# Side-chain changes in a minibinder against LpoB

The target is the penicillin-binding protein activator LpoB from Pasteurellaceae.

Target sequence: MKRVFLISLAALSLSGCAELTAINNKIGEFAGELNKTLGVSATQSIEDEAVSKRDIDTLYVRLKREFNFPTKDEYLGRAYGDVRKWKIQQMEQDGIVHETNPGVYYRMARAFGNKSQYYLDISLEKDGKNSKVYWKVRGTPDVAAEVKKDILKAIK

Starting binder, 65 residues: SLKEALKTIEKQIDTAMDEVKKLRKKLIKAELKGKGGEMRKYVVKKLIETTITLIINIIQTLAAQ

Folding the sequences together gives this model.
Amino acid sequence: MKRVFLISLAALSLSGCAELTAINNKIGEFAGELNKTLGVSATQSIEDEAVSKRDIDTLYVRLKREFNFPTKDEYLGRAYGDVRKWKIQQMEQDGIVHETNPGVYYRMARAFGNKSQYYLDISLEKDGKNSKVYWKVRGTPDVAAEVKKDILKAIK
Amino acid sequence: SLKEALKTIEKQIDTAMDEVKKLRKKLIKAELKGKGGEMRKYVVKKLIETTITLIINIIQTLAAQ
């Protein structure tokens, strides 16, 4: 080991530092990808929009299913009394939005991620024969990219 | 040769990084559907395995010199 290390060091001083620099950079990149995956990244608000030929009620069903958006009743479940009051407070703290106006307008929003660090807010509006889809993601660029991909697939 | 070993190590790091990127994409998809908890446990385990494998591969590549 020590002799192999010393021989390696001597060869690098003769052949140049390009290969070691490249390896050091790649190790840094690998560590960066680990950090992104393990989930302590600064978040930002990323907004986007699209148009769909599908009717707004169909889009609501598809997007609700795709992103597991709860209705307020689904979130509260069979809770009553003090438990229900507590769940209403948690629903507000979690930023749950579920607004429906069939044929006209829908809005669904929820937190996601294992520490609720990300937030997705989707609005649907009737646009003549078409539907407009607006969304806002609080997250990282790669989270926003996955959201966009899934939205575009669901609204085809 | 040492130069060939270093190039092999670069490829090993690239392969490991591609695996990490695939795992992150799987985790994001699961988190979007409210199923992130189980997927995160899996991804953490696979990241540890990927990192250990990379370290072993690098050591073996250097030791073959």

The binder's first helix runs along the target helix bearing E19, I23, K26, F30 and E33, then reaches D142, V143, E146 and a pocket lined by F67, F112 and V147. Its second helix covers target F30, L34, T37 and L38. All structures and binding outcomes here are computational predictions, and none has been measured.

Each variant is compared with the parent sequence, the best design up to that point. Mutated positions belong to the binder, and the residues they contact to the target.

## 1. M17I

M17, in the first helix, lies against target E29, F30 and E33. Isoleucine here is predicted to be tolerated, without a gain, so the parent stays. I17 keeps E29 and F30 but no longer reaches E33, suggesting that this contact is dispensable.

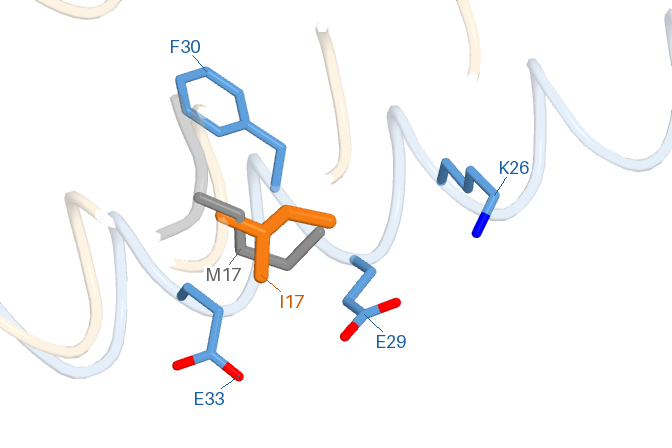
M17I with target K26, E29, F30 and E33; in close-ups the old side chain is gray, the new one orange and the target blue. The close-ups each come from a single predicted structure, whose polar contacts are dashed; the description keeps to bonds found in a majority of the models.

## 2. D14E, L54I, I59F

D14 forms a salt bridge with target K26, while in the second helix L54 rests on F30 and I59 has no steady partner. The combination is computed to be neutral and is not kept. E14 preserves the bridge, I54 only grazes F30, and F59 finds no lasting contact either.

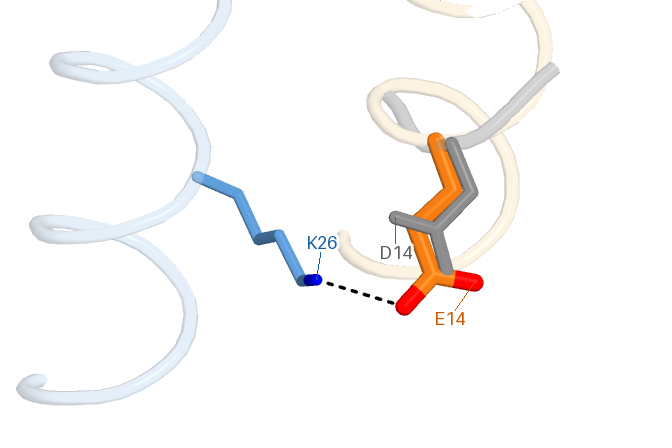
D14E with target K26.

## 3. K21R, I28K, R40H

K21 touches target E33, and I28 sits against D142, V143 and E146. R40, in the second helix, hydrogen-bonds to the L38 backbone and touches N114. Together the mutations are predicted to impair binding. R21 gains a salt bridge to E33, but the binder shifts, putting K28 on V40 and H40 on A42, and R24 loses D142. No single mutation can be blamed.

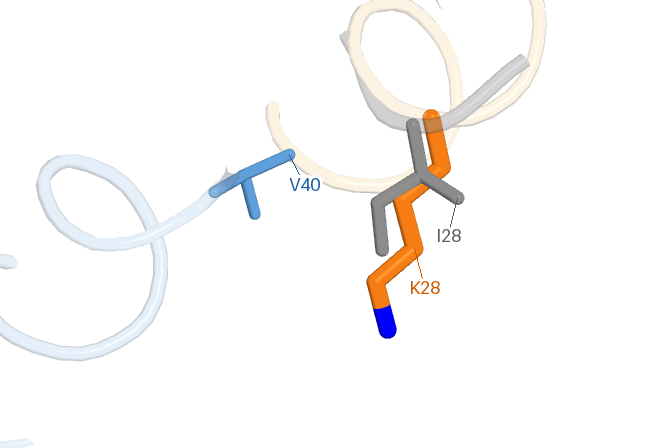
I28K with target V40, the old binder laid onto the new pose.

## 4. L2R, I13M, R24K

L2 contacts target A11 and L12, and I13 contacts K26. R24 pairs with E33 and D142, lies against K36 and hydrogen-bonds to T37. Predicted binding is essentially unchanged, and the parent stands. R2 has no steady contact, M13 adds I27, and K24 retains both salt bridges, so lysine can apparently supply the charge at 24.

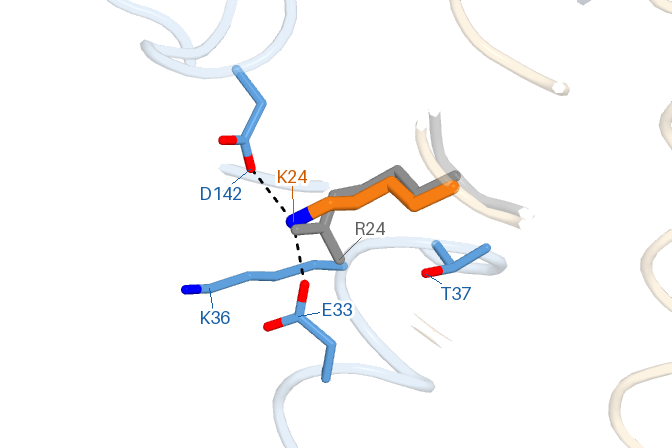
R24K with target E33, K36, T37 and D142.

## 5. L6F

Near the binder's N-terminus, L6 rests on target E19 and I23. Phenylalanine is predicted to be tolerated but is not adopted. The ring extends to L20, extra hydrophobic contact that seems to add little.

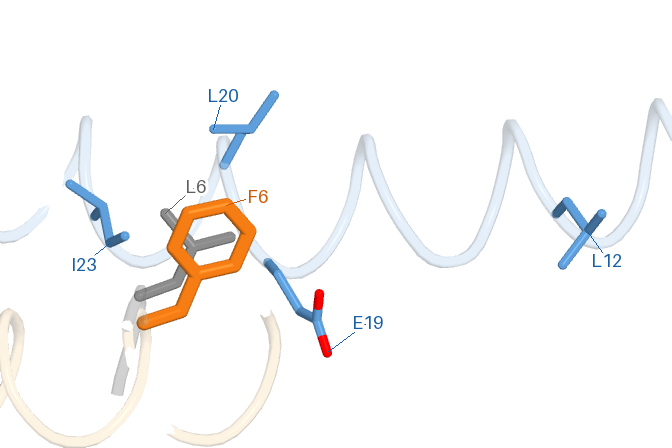
L6F with target L12, E19, L20 and I23.

## 6. L32F

Late in the first helix, L32 fills the pocket formed by target F67, F112, E146 and V147. The mutation is computed to be unfavorable. F32 keeps both aromatic neighbors but trades E146 and V147 for L120, and binder K33 loses its backbone hydrogen bond to N68. The rigid ring probably fits less well than leucine.

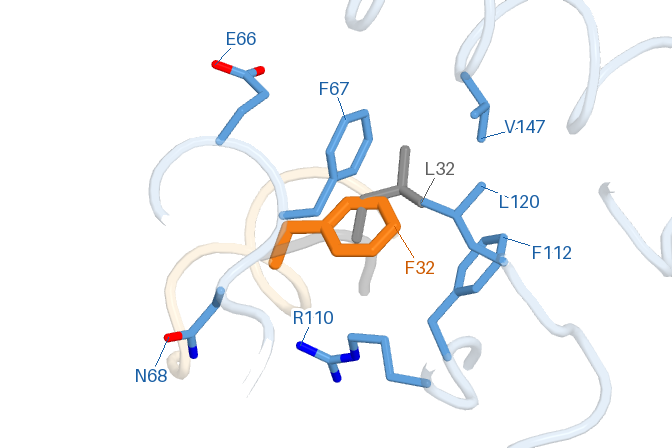
L32F with target E66, F67, N68, R110, F112, L120 and V147.

## 7. L6F, M17I, E31Y

L6 touches target E19 and I23, M17 touches E29, F30 and E33, and E31 meets only G113, in a loop. This variant is predicted to be advantageous and becomes the parent sequence with all three mutations.

F6 and I17 behave as before, while Y31 lies across G113, N114 and Y118 and hydrogen-bonds to N114. Since the other two were neutral separately, tyrosine is the likeliest contributor, though it is not tested alone.

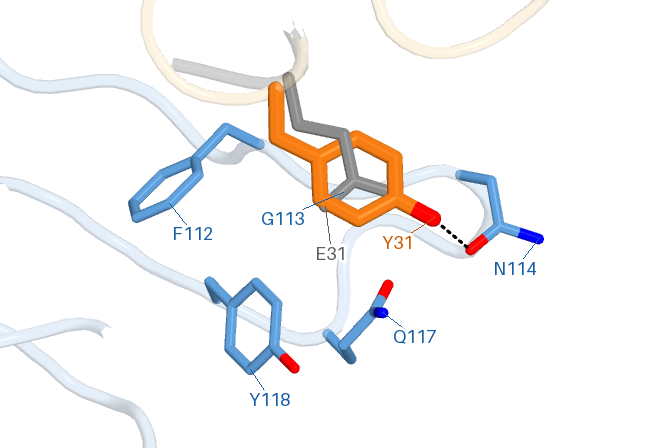
E31Y with target F112, G113, N114, Q117 and Y118.

## 8. F6V

F6 covers target E19, L20 and I23. Valine makes no appreciable difference to predicted binding, and F6 stays. V6 gives up only L20. Valine, leucine and phenylalanine all serve here, so covering E19 and I23 may be enough.

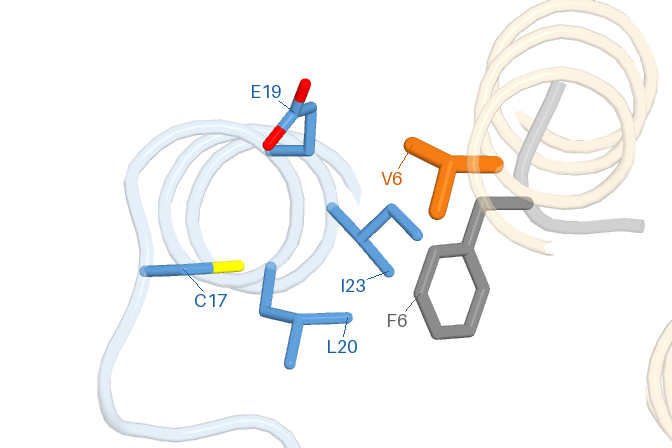
F6V with target C17, E19, L20 and I23.

## 9. R24G

In this parent, R24 lies along target K36 and T37, hydrogen-bonds to the K36 backbone and pairs with D142. Glycine is predicted to be damaging. Only a faint contact with T37 remains. The lost charge and hydrogen bond probably matter, and glycine may also loosen the helix.

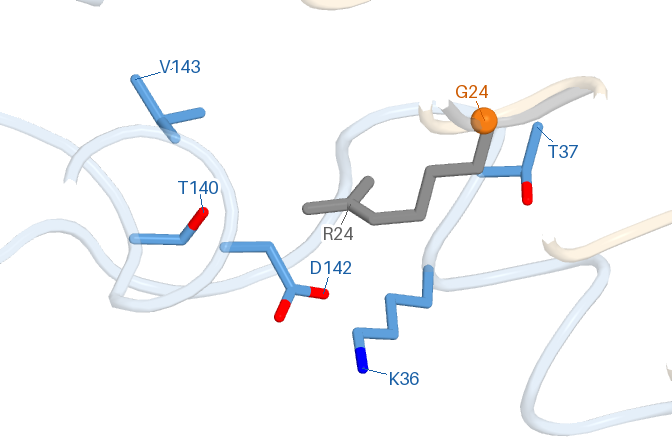
R24G with target K36, T37, T140, D142 and V143.

## 10. L32S

L32 occupies its pocket and makes a backbone hydrogen bond to target R110. Serine is computed to be unfavorable. The binder moves, taking S32 to R107 and Y119 and separating R24 from D142. A small polar residue presumably cannot anchor the helix in this largely hydrophobic pocket.

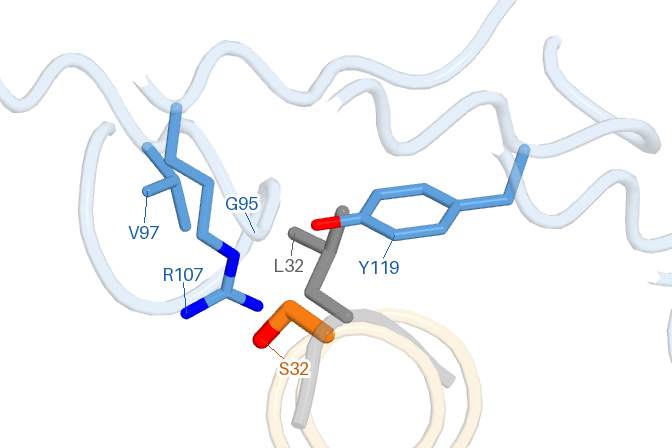
L32S with target G95, V97, R107 and Y119, the old binder laid onto the new pose.

## 11. A16V

A16, in the first helix, touches target F30. Valine is predicted to be tolerated, leaving the parent in place. V16 meets the same ring and nothing more, so there appears to be room for the bulk but no reward.

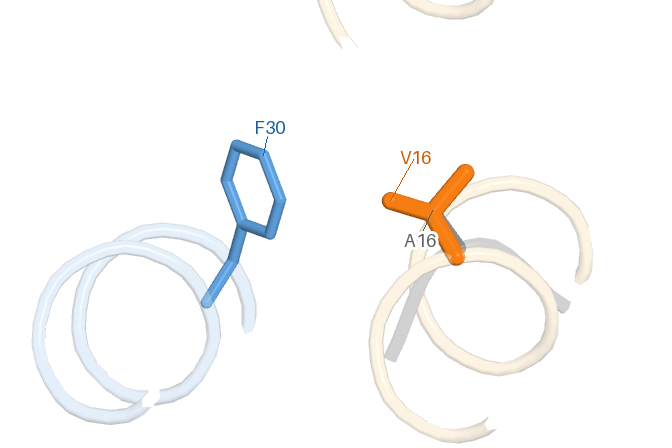
A16V with target F30.

## 12. R40Y

R40 reaches from the second helix to the backbone of target L38 and to N114. Tyrosine is predicted to improve binding greatly, and this variant becomes the parent sequence.

Y40 gives up the hydrogen bond and rests against L38 and N114. Elsewhere, binder Y31 gains target F112, K25 pairs with E146, and K3 regains E19. The ring may cover L38 better than a flexible, charged chain does, helping to seat Y31 on the same loop.

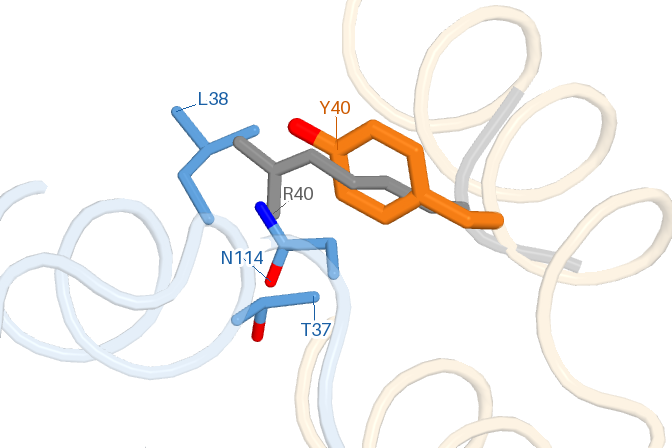
R40Y with target T37, L38 and N114.

## 13. Y31S

Y31 now spans target F112, G113, N114 and Y118, hydrogen-bonding to N114 and, through the backbone, to R110. Serine is predicted to impair binding. S31 keeps the R110 bond and finds the G113 backbone, but the packing is gone. Hydrogen bonds alone apparently cannot replace the ring.

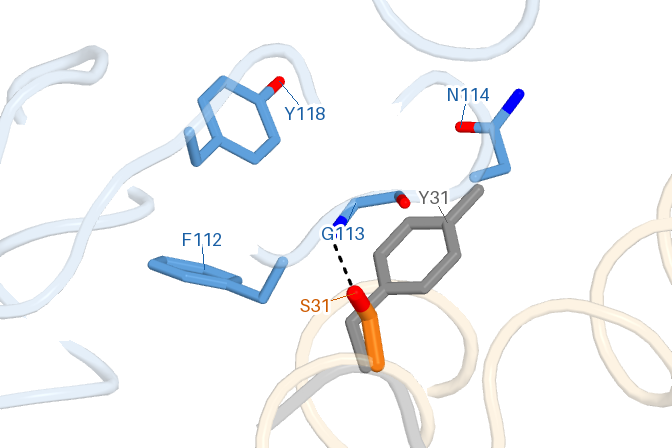
Y31S with target F112, G113, N114 and Y118.

## 14. Y31R

Arginine replaces the same tyrosine on the target's F112–Y118 patch. The change is computed to be strongly unfavorable. The binder shifts, R31 lands on V40, and the R24–D142 and K25–E146 salt bridges break. Length alone seems no substitute for an aromatic face, and positive charge may be unwelcome near target R110.

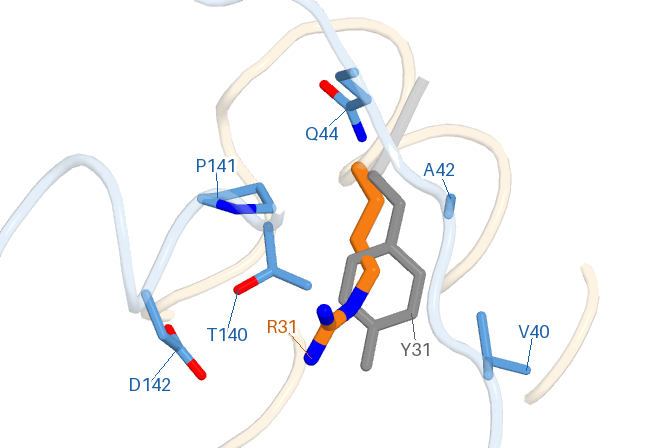
Y31R with target V40, A42, Q44, T140, P141 and D142, the old binder laid onto the new pose.

## 15. I17V

I17 lies on target E29 and F30. With valine, predicted binding holds about level, and I17 is retained. V17 keeps both contacts, so a modest hydrophobic side chain appears sufficient.

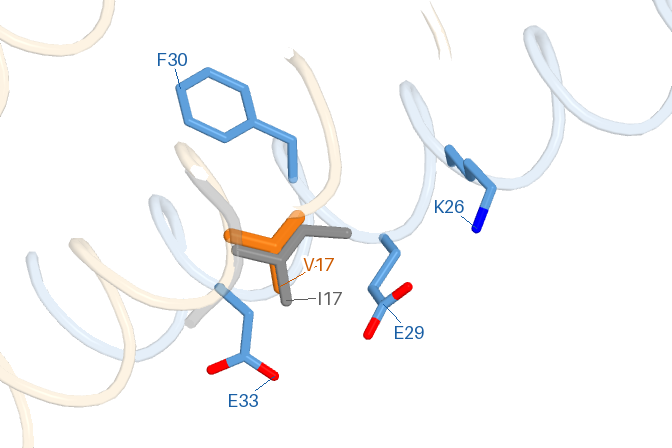
I17V with target K26, E29, F30 and E33.

## 16. R24I

R24 contacts target K36 and T37, hydrogen-bonds to T140 and the K36 backbone, and pairs with D142. Isoleucine is predicted to be severely damaging. I24 touches E33 and K36 but makes no polar bonds, and K25 also loses its bridge to E146. With glycine unfavorable and lysine tolerated, this acidic site seems to need a long cation.

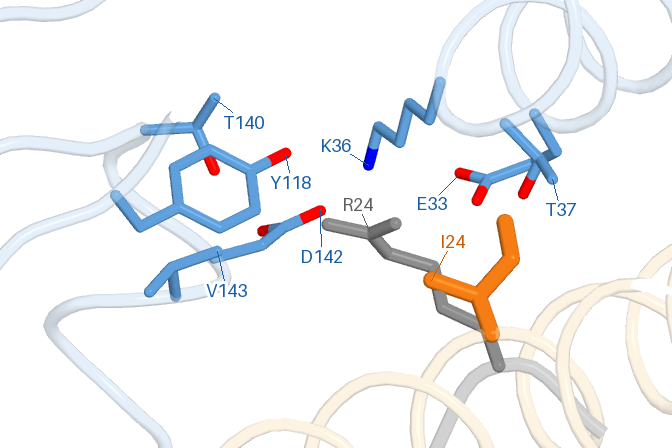
R24I with target E33, K36, T37, Y118, T140, D142 and V143.

## 17. Y40G

Y40 sits against target L38 and N114. Removing its side chain is computed to be unfavorable. G40 makes no steady contact and the rest of the interface persists, which suggests that the ring contributes directly, beyond simply displacing arginine.

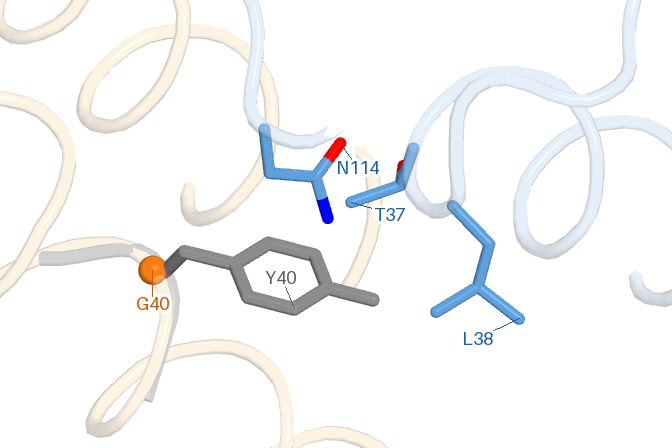
Y40G with target T37, L38 and N114.

## 18. I28D

I28 rests on target V143 and E146. Aspartate is predicted to impair binding sharply. D28 still touches V143, but R24 loses D142 and Y31 loses its hydrogen bonds to N114. A carboxylate between D142 and E146 is probably repelled, and it makes a poor cover for valine. New salt bridges, from K29 to E146 and K33 to D150, do not compensate.

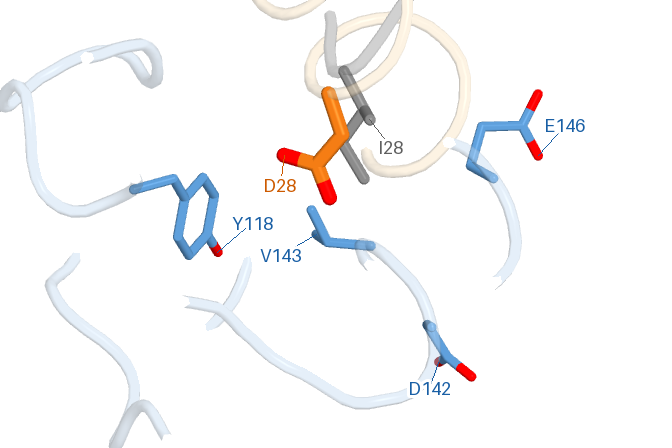
I28D with target Y118, D142, V143 and E146.

## 19. I17M, Y31I, T51I

I17 touches target E29 and F30, Y31 covers the F112–Y118 patch, and T51, in the second helix, touches F30. The set is computed to be highly unfavorable. M17 regains E33 and I51 adds L34, but I31 keeps only Y118, and L32 loses its backbone bond to R110. Losing tyrosine is the likeliest cause given the other variants at 31, although the effects are not separated here.

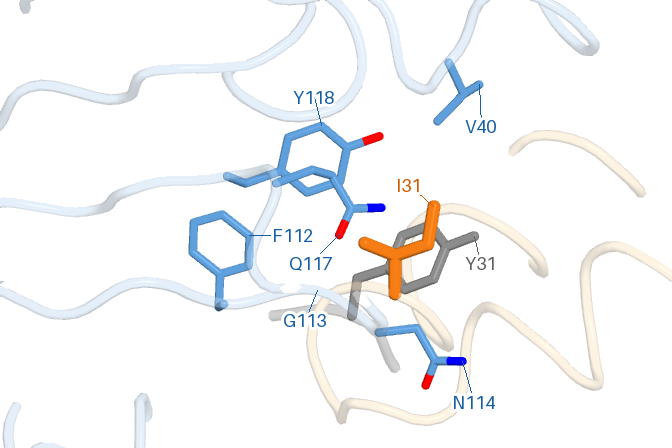
Y31I with target V40, F112, G113, N114, Q117 and Y118.

## What the predictions favor

The best design is variant 12, carrying L6F, M17I, E31Y and R40Y. Its modelled interface is confident, and it is predicted to bind far better than the starting design.

Final sequence: SLKEAFKTIEKQIDTAIDEVKKLRKKLIKAYLKGKGGEMYKYVVKKLIETTITLIINIIQTLAAQ

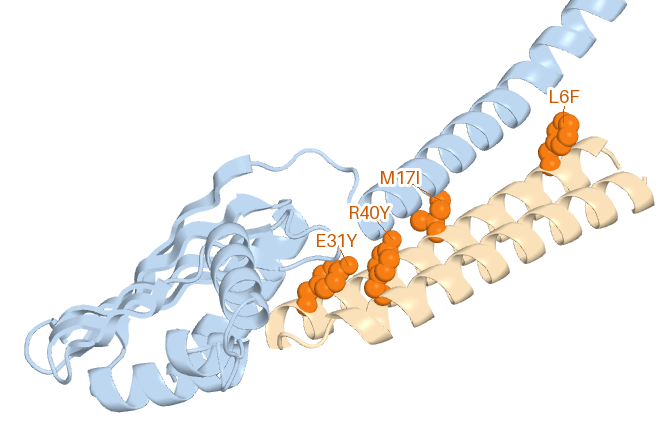
The final complex, with the target pale blue, the binder pale orange and side chains that differ from the start as orange spheres.

The predictions favor tyrosine at binder positions 31 and 40, on either side of target N114: the first covering F112, G113 and Y118, the second L38. Position 32 prefers leucine in the F67, F112 and V147 pocket. Position 28 suits a hydrophobic residue over V143, and position 24 a long positive side chain that reaches D142.

The contacts along target E19 to F30 are more forgiving. Positions 6, 16 and 17 accept each hydrophobic residue tried, with no predicted gain from extra bulk, and either acid at 14 pairs with K26.

The changes to avoid are small, aliphatic or positive replacements at 31, glycine at 40, phenylalanine or serine at 32, an acid at 28, and loss of the charge at 24.